# A nanobody against a four-helix bundle, side chain by side chain

A tyrosine on one helix of the target, a four-helix bundle protein from Bacteroidota, touched all three binding loops (CDRs) of the starting nanobody.

Target sequence: MINFENNPLLQKTVQFSLDIIEYCELLDEKRKFVISNQLLRSATSIGANAFEAQNPHSRKDFINKIKIAAKEVEETKYWLFLCKHATSYPFNDKLELQITEIGKIIYKILSTSLSKDNPNNI

Starting nanobody: EVQLVESGGGLVQPGGSLTLSCAASGSDFTSLSIAWYRQAPGKKRELVAGIAFTGKTLYMDSVKGRFTISRDNAKNSVYLQMNSLRAEDTAVYYCAALLAGPEFLFYWGQGTLVTVSS

Predicted starting complex, target first:
């Protein structure tokens, strides 16, 4: 059973997904549909894979789910980078801080998992 | 430190073609995601196209179907093939790079001028 209240990664990815939905609504209002669609998909996939990793079929499956989440972190950083540097785009610096914090947690889980044989090292 | 050098700008007639190059050095190129921006005199800087380190591409509607972005990891370069050029494509074109990793580390080239005029 997933214990959401004691899982900082799940809590942070849920909050980030909500903040991204709000930001993507703003991008859509400004007719920035191309990036909005890409950003929404990649950003919400981080949390989806983190949640799936809580009930893995094996240690290999756990590591694979976390690797996918890390790939989605890098893709999300790219979409945010594009928005930050296009002057006609609104930008929210909170999102940059949030994805950086999430990324650090995910990379630490990967580092620990690859150096230890413990799929439940959370 | 990553350094980016753009080339391939110049004067071209409407309907013509140019290829811009962005050569990168100073880091593992396979960890760089690249984007092209442009800025016309008196205008805001706008995104043109991007290519992630995974090879995933993105195009703004104003250039889709006319411009193609590609990367060559062996040459540490990204290319922007610009076809069917119009006067409104006149701008200084900049490449920018984002380095993969836990930090937001990004870099800019100095730009290359594209002028579309008869």
């Amino acid at each position: 059973m997933i214990n959401f209240e004691n899982n900082p990664l799940l809590q942070k990815t849920v909050q980030f997904s909500l903040d991204i939905i709000e930001y993507c609504e703003l991008l859509d209002e400004k007719r920035k549909f191309v990036i909005s669609n890409q950003l929404l998909r990649s950003a919400t996939s981080i949390g989806a894979n983190a949640f799936e990793a809580q009930n893995p079929h094996s240690r290999k499956d756990f590591i694979n789910k976390i690797k996918i989440a890390a790939k989605e972190v890098e893709e999300t950083k790219y979409w945010l980078f594009l928005c930050k540097h296009a002057t006609s785009y609104p930008f929210n610096d909170k999102l940059e801080l949030q994805i950086t914090e999430i990324g650090k947690i995910i990379y630490k889980i990967l580092s620990t998992s690859l150096s230890k044989d413990n799929p439940n090292n959370i | 430190e990553v350094q980016l050098v753009e080339s391939g700008g110049g004067l071209v007639q409407p309907g013509g073609s140019l290829t811009l190059s962005c050569a990168a050095s100073g880091s593992d190129f396979t960890s760089l995601s690249i984007a092209w921006y442009r800025q016309a005199p008196g205008k805001k800087r706008e995104l043109v196209a991007g290519i992630a380190f995974t090879g995933k591409t993105l195009y703004m509607d104003s250039v889709k179907g006319r411009f193609t972005i590609s990367r060559d990891n062996a040459k540490n370069s990204v290319y922007l093939q610009m076809n069917s050029l119009r006067a409104e494509d006149t701008a200084v074109y900049y490449c920018a790079a984002l380095l993969a990793g836990p930090e937001f580390l990004f870099y800019w080239g100095q730009g290359t001028l594209v002028t579309v005029s008869s």

That residue was the target's Tyr78. Numbering runs sequentially along each chain, without an antibody scheme. Every structure and effect described here was predicted by a model, and none was checked by experiment.

Each step altered the template, the best design so far, and only improvements were carried forward. Replaced residues always belong to the nanobody, and the residues they touch to the target.

## 1. Position 53

The first step put tyrosine in place of Phe53, which rested against Glu74 from CDR2. Predicted binding improved, and Tyr53 joined the template. It touched the same glutamate, so the contacts left the gain unexplained, though a hydroxyl may suit those polar surroundings.

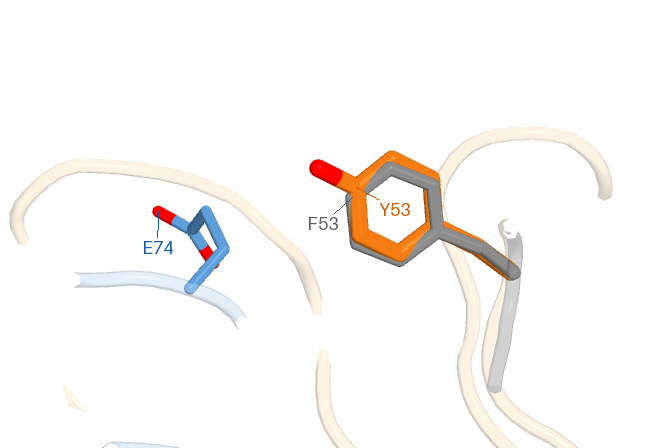
Tyrosine (orange) in place of Phe53 (gray), with the target's Glu74 in blue. Here and below, any dashes link polar atoms that lie close in one sampled model; the description keeps to bonds found in a majority of the models.

## 2. Position 98

Next came proline in place of Leu98, a CDR3 residue lying against Lys77, Tyr78 and Phe81. Predicted affinity was about the same. Proline only grazed Tyr78, but contacts shifted elsewhere, and new ones, such as the nanobody's Tyr37 with Phe81, may have compensated.

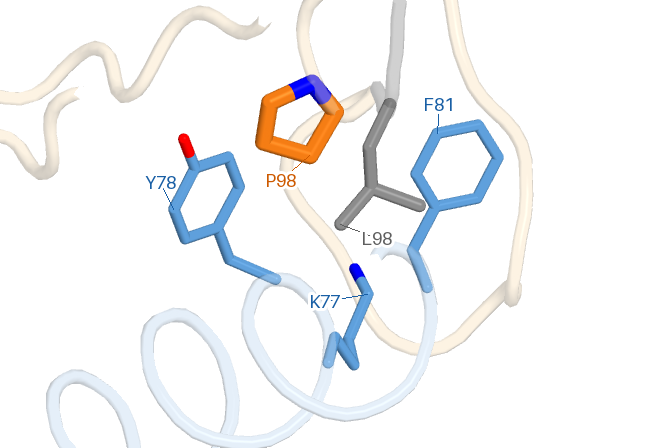
Proline in place of Leu98, with target Lys77, Tyr78 and Phe81.

## 3. Positions 101 and 102

CDR3 received threonine in place of Gly101, whose backbone hydrogen-bonded to Glu74 and Lys77, and glutamate in place of Pro102, which touched Lys104 and Tyr107. The pair ranked far lower. Both newcomers scarcely reached the target, and the nanobody's Glu103 lost its bonds to Lys77 and Lys104. The loop probably changed shape, through either replacement or both.

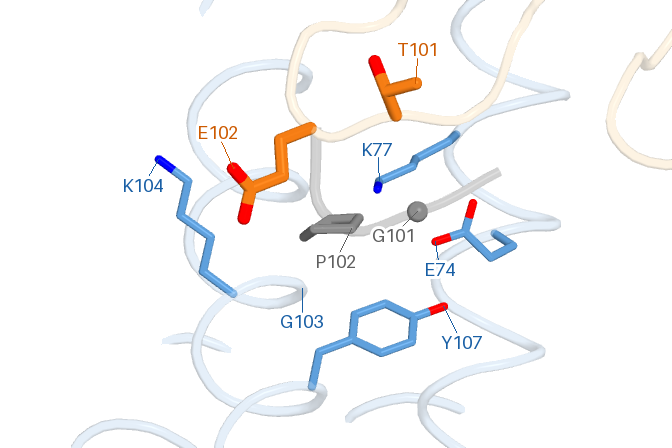
Threonine and glutamate in place of Gly101 and Pro102, with target Glu74, Lys77, Lys104 and Tyr107.

## 4. Position 50

Histidine went in place of Gly50, a CDR2 residue that just brushed Tyr78. Predicted binding was greatly reduced. Histidine hydrogen-bonded to Tyr78 and met Trp79 and Leu82, but the nanobody lost Ile34's backbone bond to Tyr78 and Lys56's salt bridge to Glu75. The ring likely crowded a close fit.

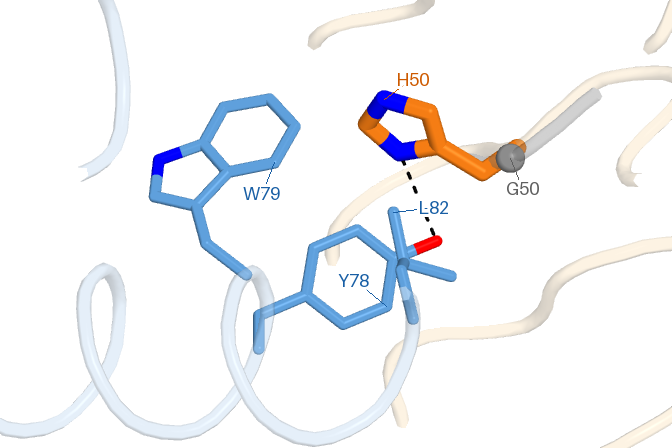
Histidine in place of Gly50, with target Tyr78, Trp79 and Leu82.

## 5. Position 100

This step tried glutamine in place of Ala100, in CDR3, at the fringe of Glu74 and Lys77. Predicted binding was essentially unchanged. Glutamine leaned on Glu74, a contact that apparently added little.

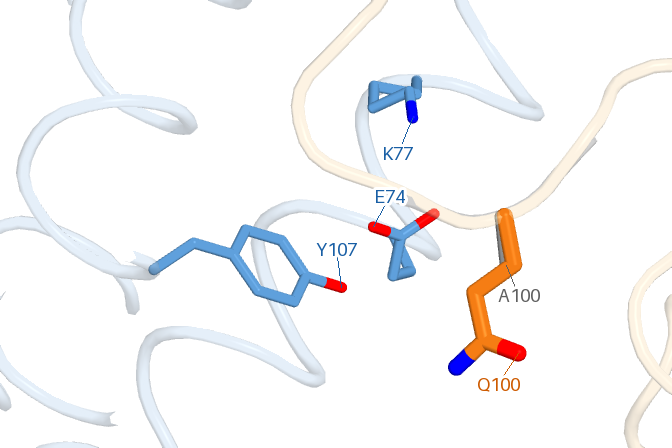
Glutamine in place of Ala100, with target Glu74, Lys77 and Tyr107.

## 6. Position 51

CDR2 took methionine in place of Ile51, whose backbone hydrogen-bonded to Tyr78. The variant ranked about level with the template. The bond persisted, presumably because it depended little on the side chain.

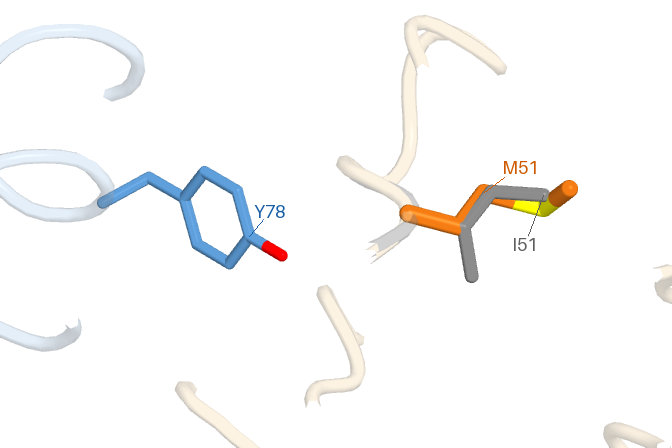
Methionine in place of Ile51, with target Tyr78.

## 7. Positions 34 and 52

Two replacements came together: methionine in place of Ile34, whose CDR1 backbone bonded to Tyr78, and leucine in place of Ala52, which touched that ring from CDR2. Predicted affinity was higher, and both entered the template. Met34 kept the bond, while Leu52 spread across Glu75, Tyr78 and Trp79. Fuller packing plausibly helped, although neither replacement was tried alone.

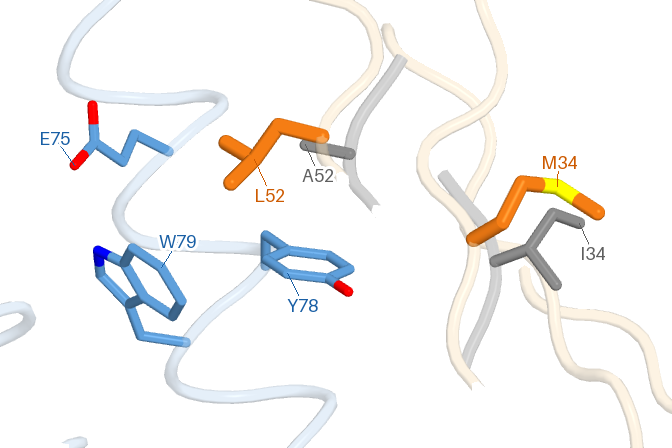
Methionine and leucine in place of Ile34 and Ala52, with target Glu75, Tyr78 and Trp79.

## 8. Positions 100 and 104

In CDR3, glycine went in place of Ala100, then resting on Glu74, and arginine in place of Phe104, nestled among Lys77, Phe81, Glu96 and Ile99. Together they were predicted to impair binding. Glycine hardly met Glu74. Arginine formed a salt bridge with Glu96 and a hydrogen bond to Thr100, but left Phe81 and Ile99 and approached the positive Lys84. Lost hydrophobic packing, repulsion or a looser loop could have been responsible.

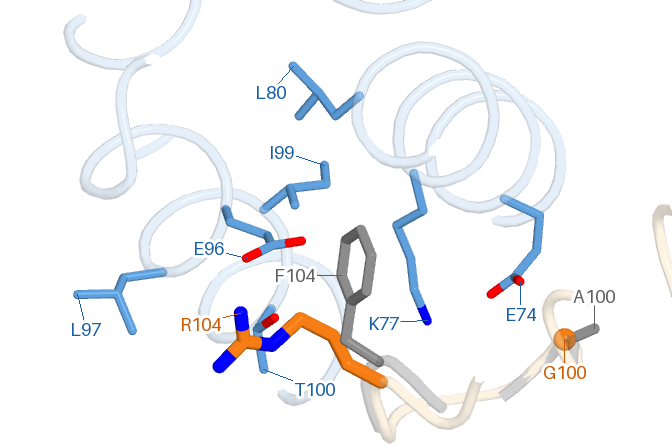
Glycine and arginine in place of Ala100 and Phe104, with target Glu74, Lys77, Glu96, Ile99 and Thr100.

## 9. Position 35

CDR1 received asparagine in place of Ala35, which lightly touched Tyr78 and Leu82. Predicted affinity was lower. Asparagine pressed on Leu82, while the nanobody's Tyr37 lost its packing there. A larger, polar group probably suited this hydrophobic spot poorly.

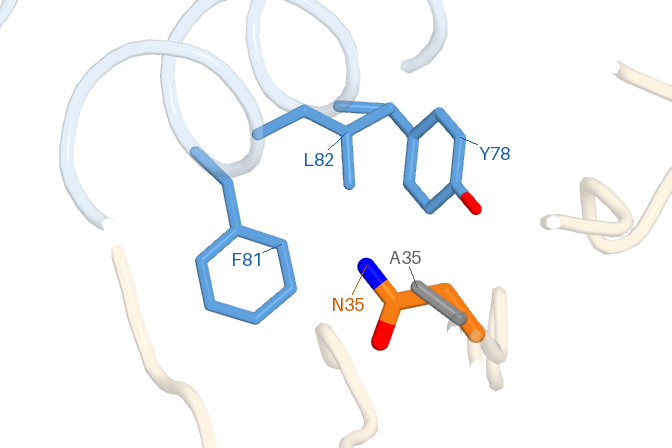
Asparagine in place of Ala35, with target Tyr78, Phe81 and Leu82.

## 10. Position 50

Alanine was tried in place of Gly50, the CDR2 residue skimming Tyr78. Predicted binding fell sharply. The methyl group met Tyr78 and Leu82, while the nanobody's Tyr37 and Met60 lost packing against Leu82 and Val34, respectively. Taken with histidine, this suggested there was no room for a side chain.

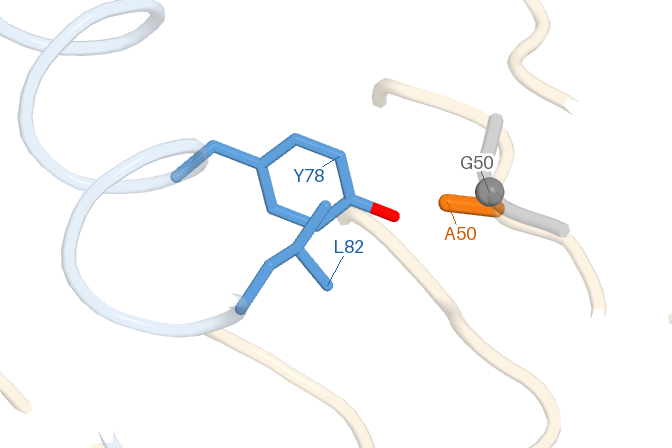
Alanine in place of Gly50, with target Tyr78 and Leu82.

## 11. Position 52

Lysine went in place of Leu52, which covered Glu75, Tyr78 and Trp79. Predicted affinity hardly moved. Lysine kept both aromatic contacts and paired with Glu75, while the nanobody's Lys56 lost its bonds to Glu75 and Gln38. One salt bridge seemed to have been traded for another.

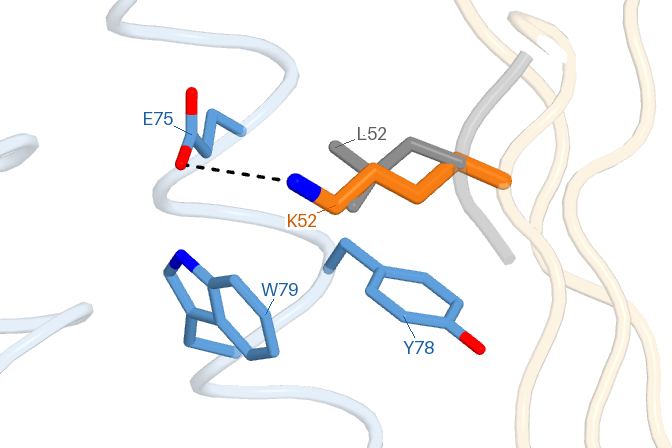
Lysine in place of Leu52, with target Glu75, Tyr78 and Trp79.

## 12. Positions 99 and 101

CDR3 took phenylalanine in place of Leu99, which grazed Lys77, and proline in place of Gly101, the backbone partner of Glu74 and Lys77. This was predicted to impair binding severely. Phe99 found no lasting contact, and proline touched Glu74 and Tyr107 without either hydrogen bond. Proline's rigidity and missing amide hydrogen offered a likely cause, though its effect was not isolated.

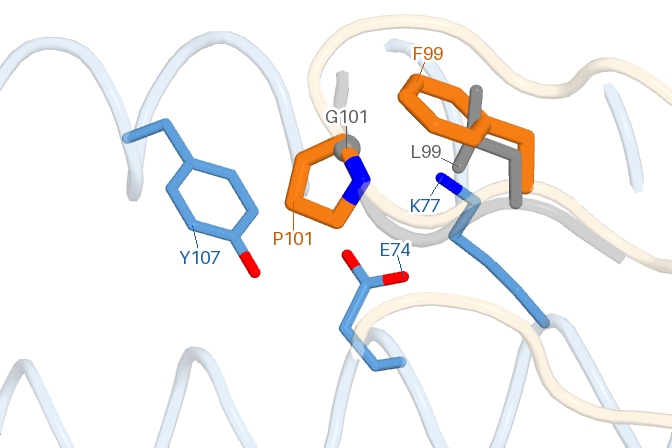
Phenylalanine and proline in place of Leu99 and Gly101, with target Glu74, Lys77 and Tyr107.

## 13. Position 106

Further along CDR3, glutamate went in place of Phe106, which lay against Phe81 and His85. The variant ranked higher and became the template. Glutamate kept both contacts and added a salt bridge to Lys84 and a hydrogen bond to His85, while the nanobody's Glu103 regained its salt bridge to Lys104. These gains apparently outweighed repulsion from the target's nearby Glu96.

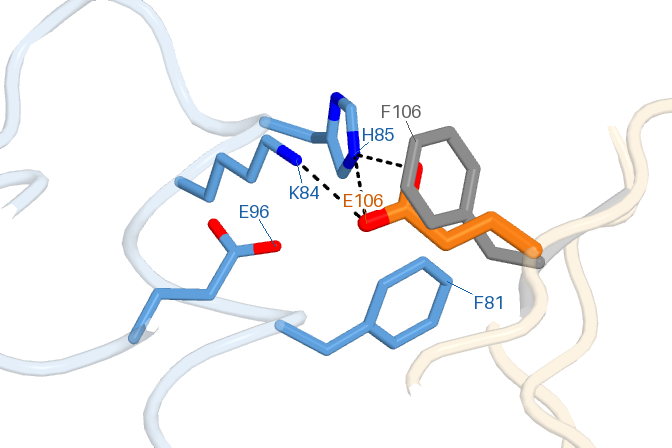
Glutamate in place of Phe106, with target Phe81, Lys84, His85 and Glu96.

## 14. Position 35

Next was glycine in place of Ala35, CDR1's light contact with Tyr78 and Leu82. Predicted affinity was much lower. Only the faint touch on Leu82 disappeared, too little to explain the drop; glycine may have left a cavity or loosened the strand.

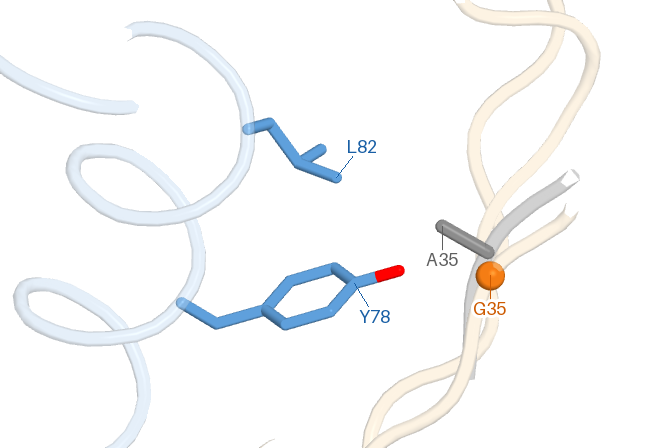
Glycine in place of Ala35, with target Tyr78 and Leu82.

## 15. Positions 53 and 102

This step combined phenylalanine in place of Tyr53, beside Glu74, with asparagine in place of Pro102, beside Tyr107. Predicted binding stayed much the same. Both positions kept their partners, though the nanobody's Glu103 and Phe104 lost contacts. Since tyrosine had earlier outranked phenylalanine, asparagine or the intervening replacements may have offset the reversal.

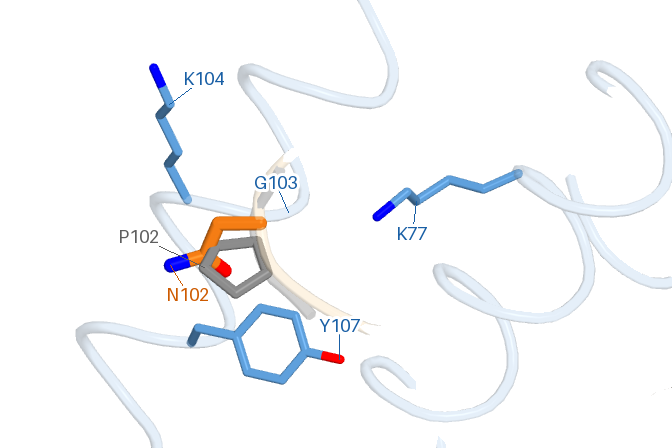
Asparagine in place of Pro102, with target Lys77, Lys104 and Tyr107.

## 16. Position 101

Aspartate went in place of Gly101, still hydrogen-bonded to Glu74 and Lys77. The design ranked alongside the template. Both backbone bonds survived, suggesting that loop geometry mattered more than glycine itself.

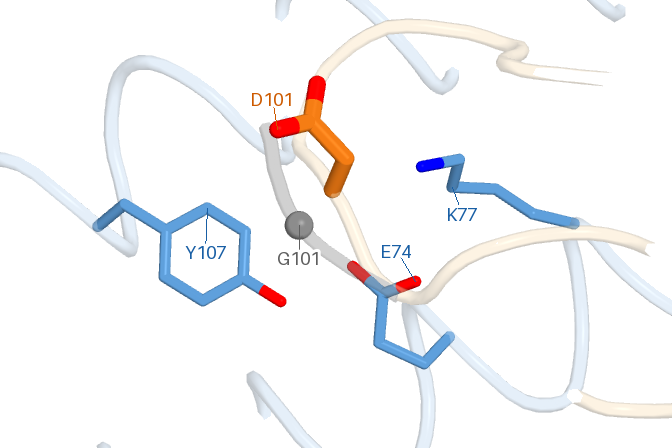
Aspartate in place of Gly101, with target Glu74, Lys77 and Tyr107.

## 17. Position 52

The template, now carrying Glu106, again received lysine in place of Leu52, which spanned Glu75, Tyr78 and Trp79. Predicted binding was practically unchanged. Lysine touched Tyr78 and took over Glu75 from the nanobody's Lys56, seemingly another even exchange.

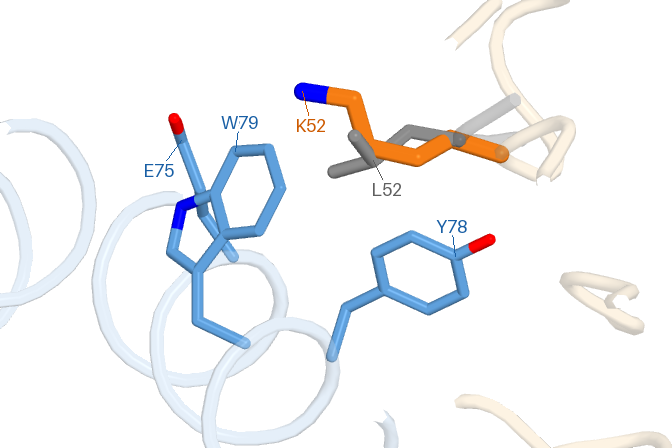
Lysine in place of Leu52, with target Glu75, Tyr78 and Trp79.

## What the predictions favored

The best design came from step 13, carried Met34, Leu52, Tyr53 and Glu106, and ranked far above the start, with a confidently predicted interface.

Final sequence: EVQLVESGGGLVQPGGSLTLSCAASGSDFTSLSMAWYRQAPGKKRELVAGILYTGKTLYMDSVKGRFTISRDNAKNSVYLQMNSLRAEDTAVYYCAALLAGPEFLEYWGQGTLVTVSS

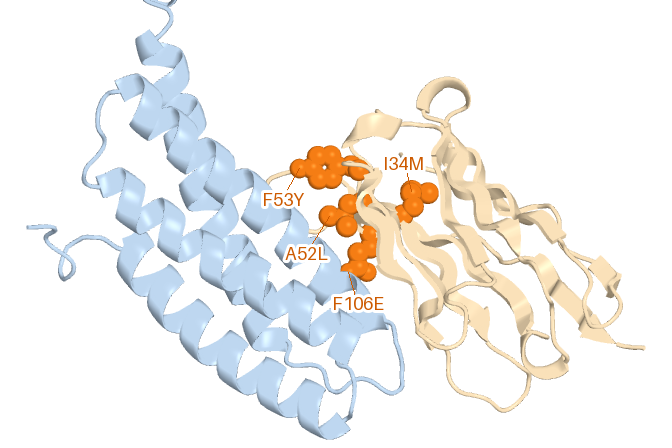
The final complex, with the target pale blue, the nanobody pale orange and side chains that differ from the start as orange spheres.

The predictions favored a snug fit around the target's Tyr78: backbone hydrogen bonds from nanobody positions 34 and 51, glycine at 50 and alanine at 35. Leucine and lysine served about equally at 52, and tyrosine was preferred at 53 when compared alone. The framework's Tyr37, Arg45 and Trp108 extended the interface over the target's Leu82, His85 and Thr87, but were never varied.

In CDR3, the favored pattern was a backbone at 101 able to bond to Glu74 and Lys77, probably a hydrophobic ring at 104, and glutamate at 106 facing Lys84 and His85. The predictions argued against adding a side chain at 50, moving away from alanine at 35 or disturbing the CDR3 backbone bonds, even in return for new contacts.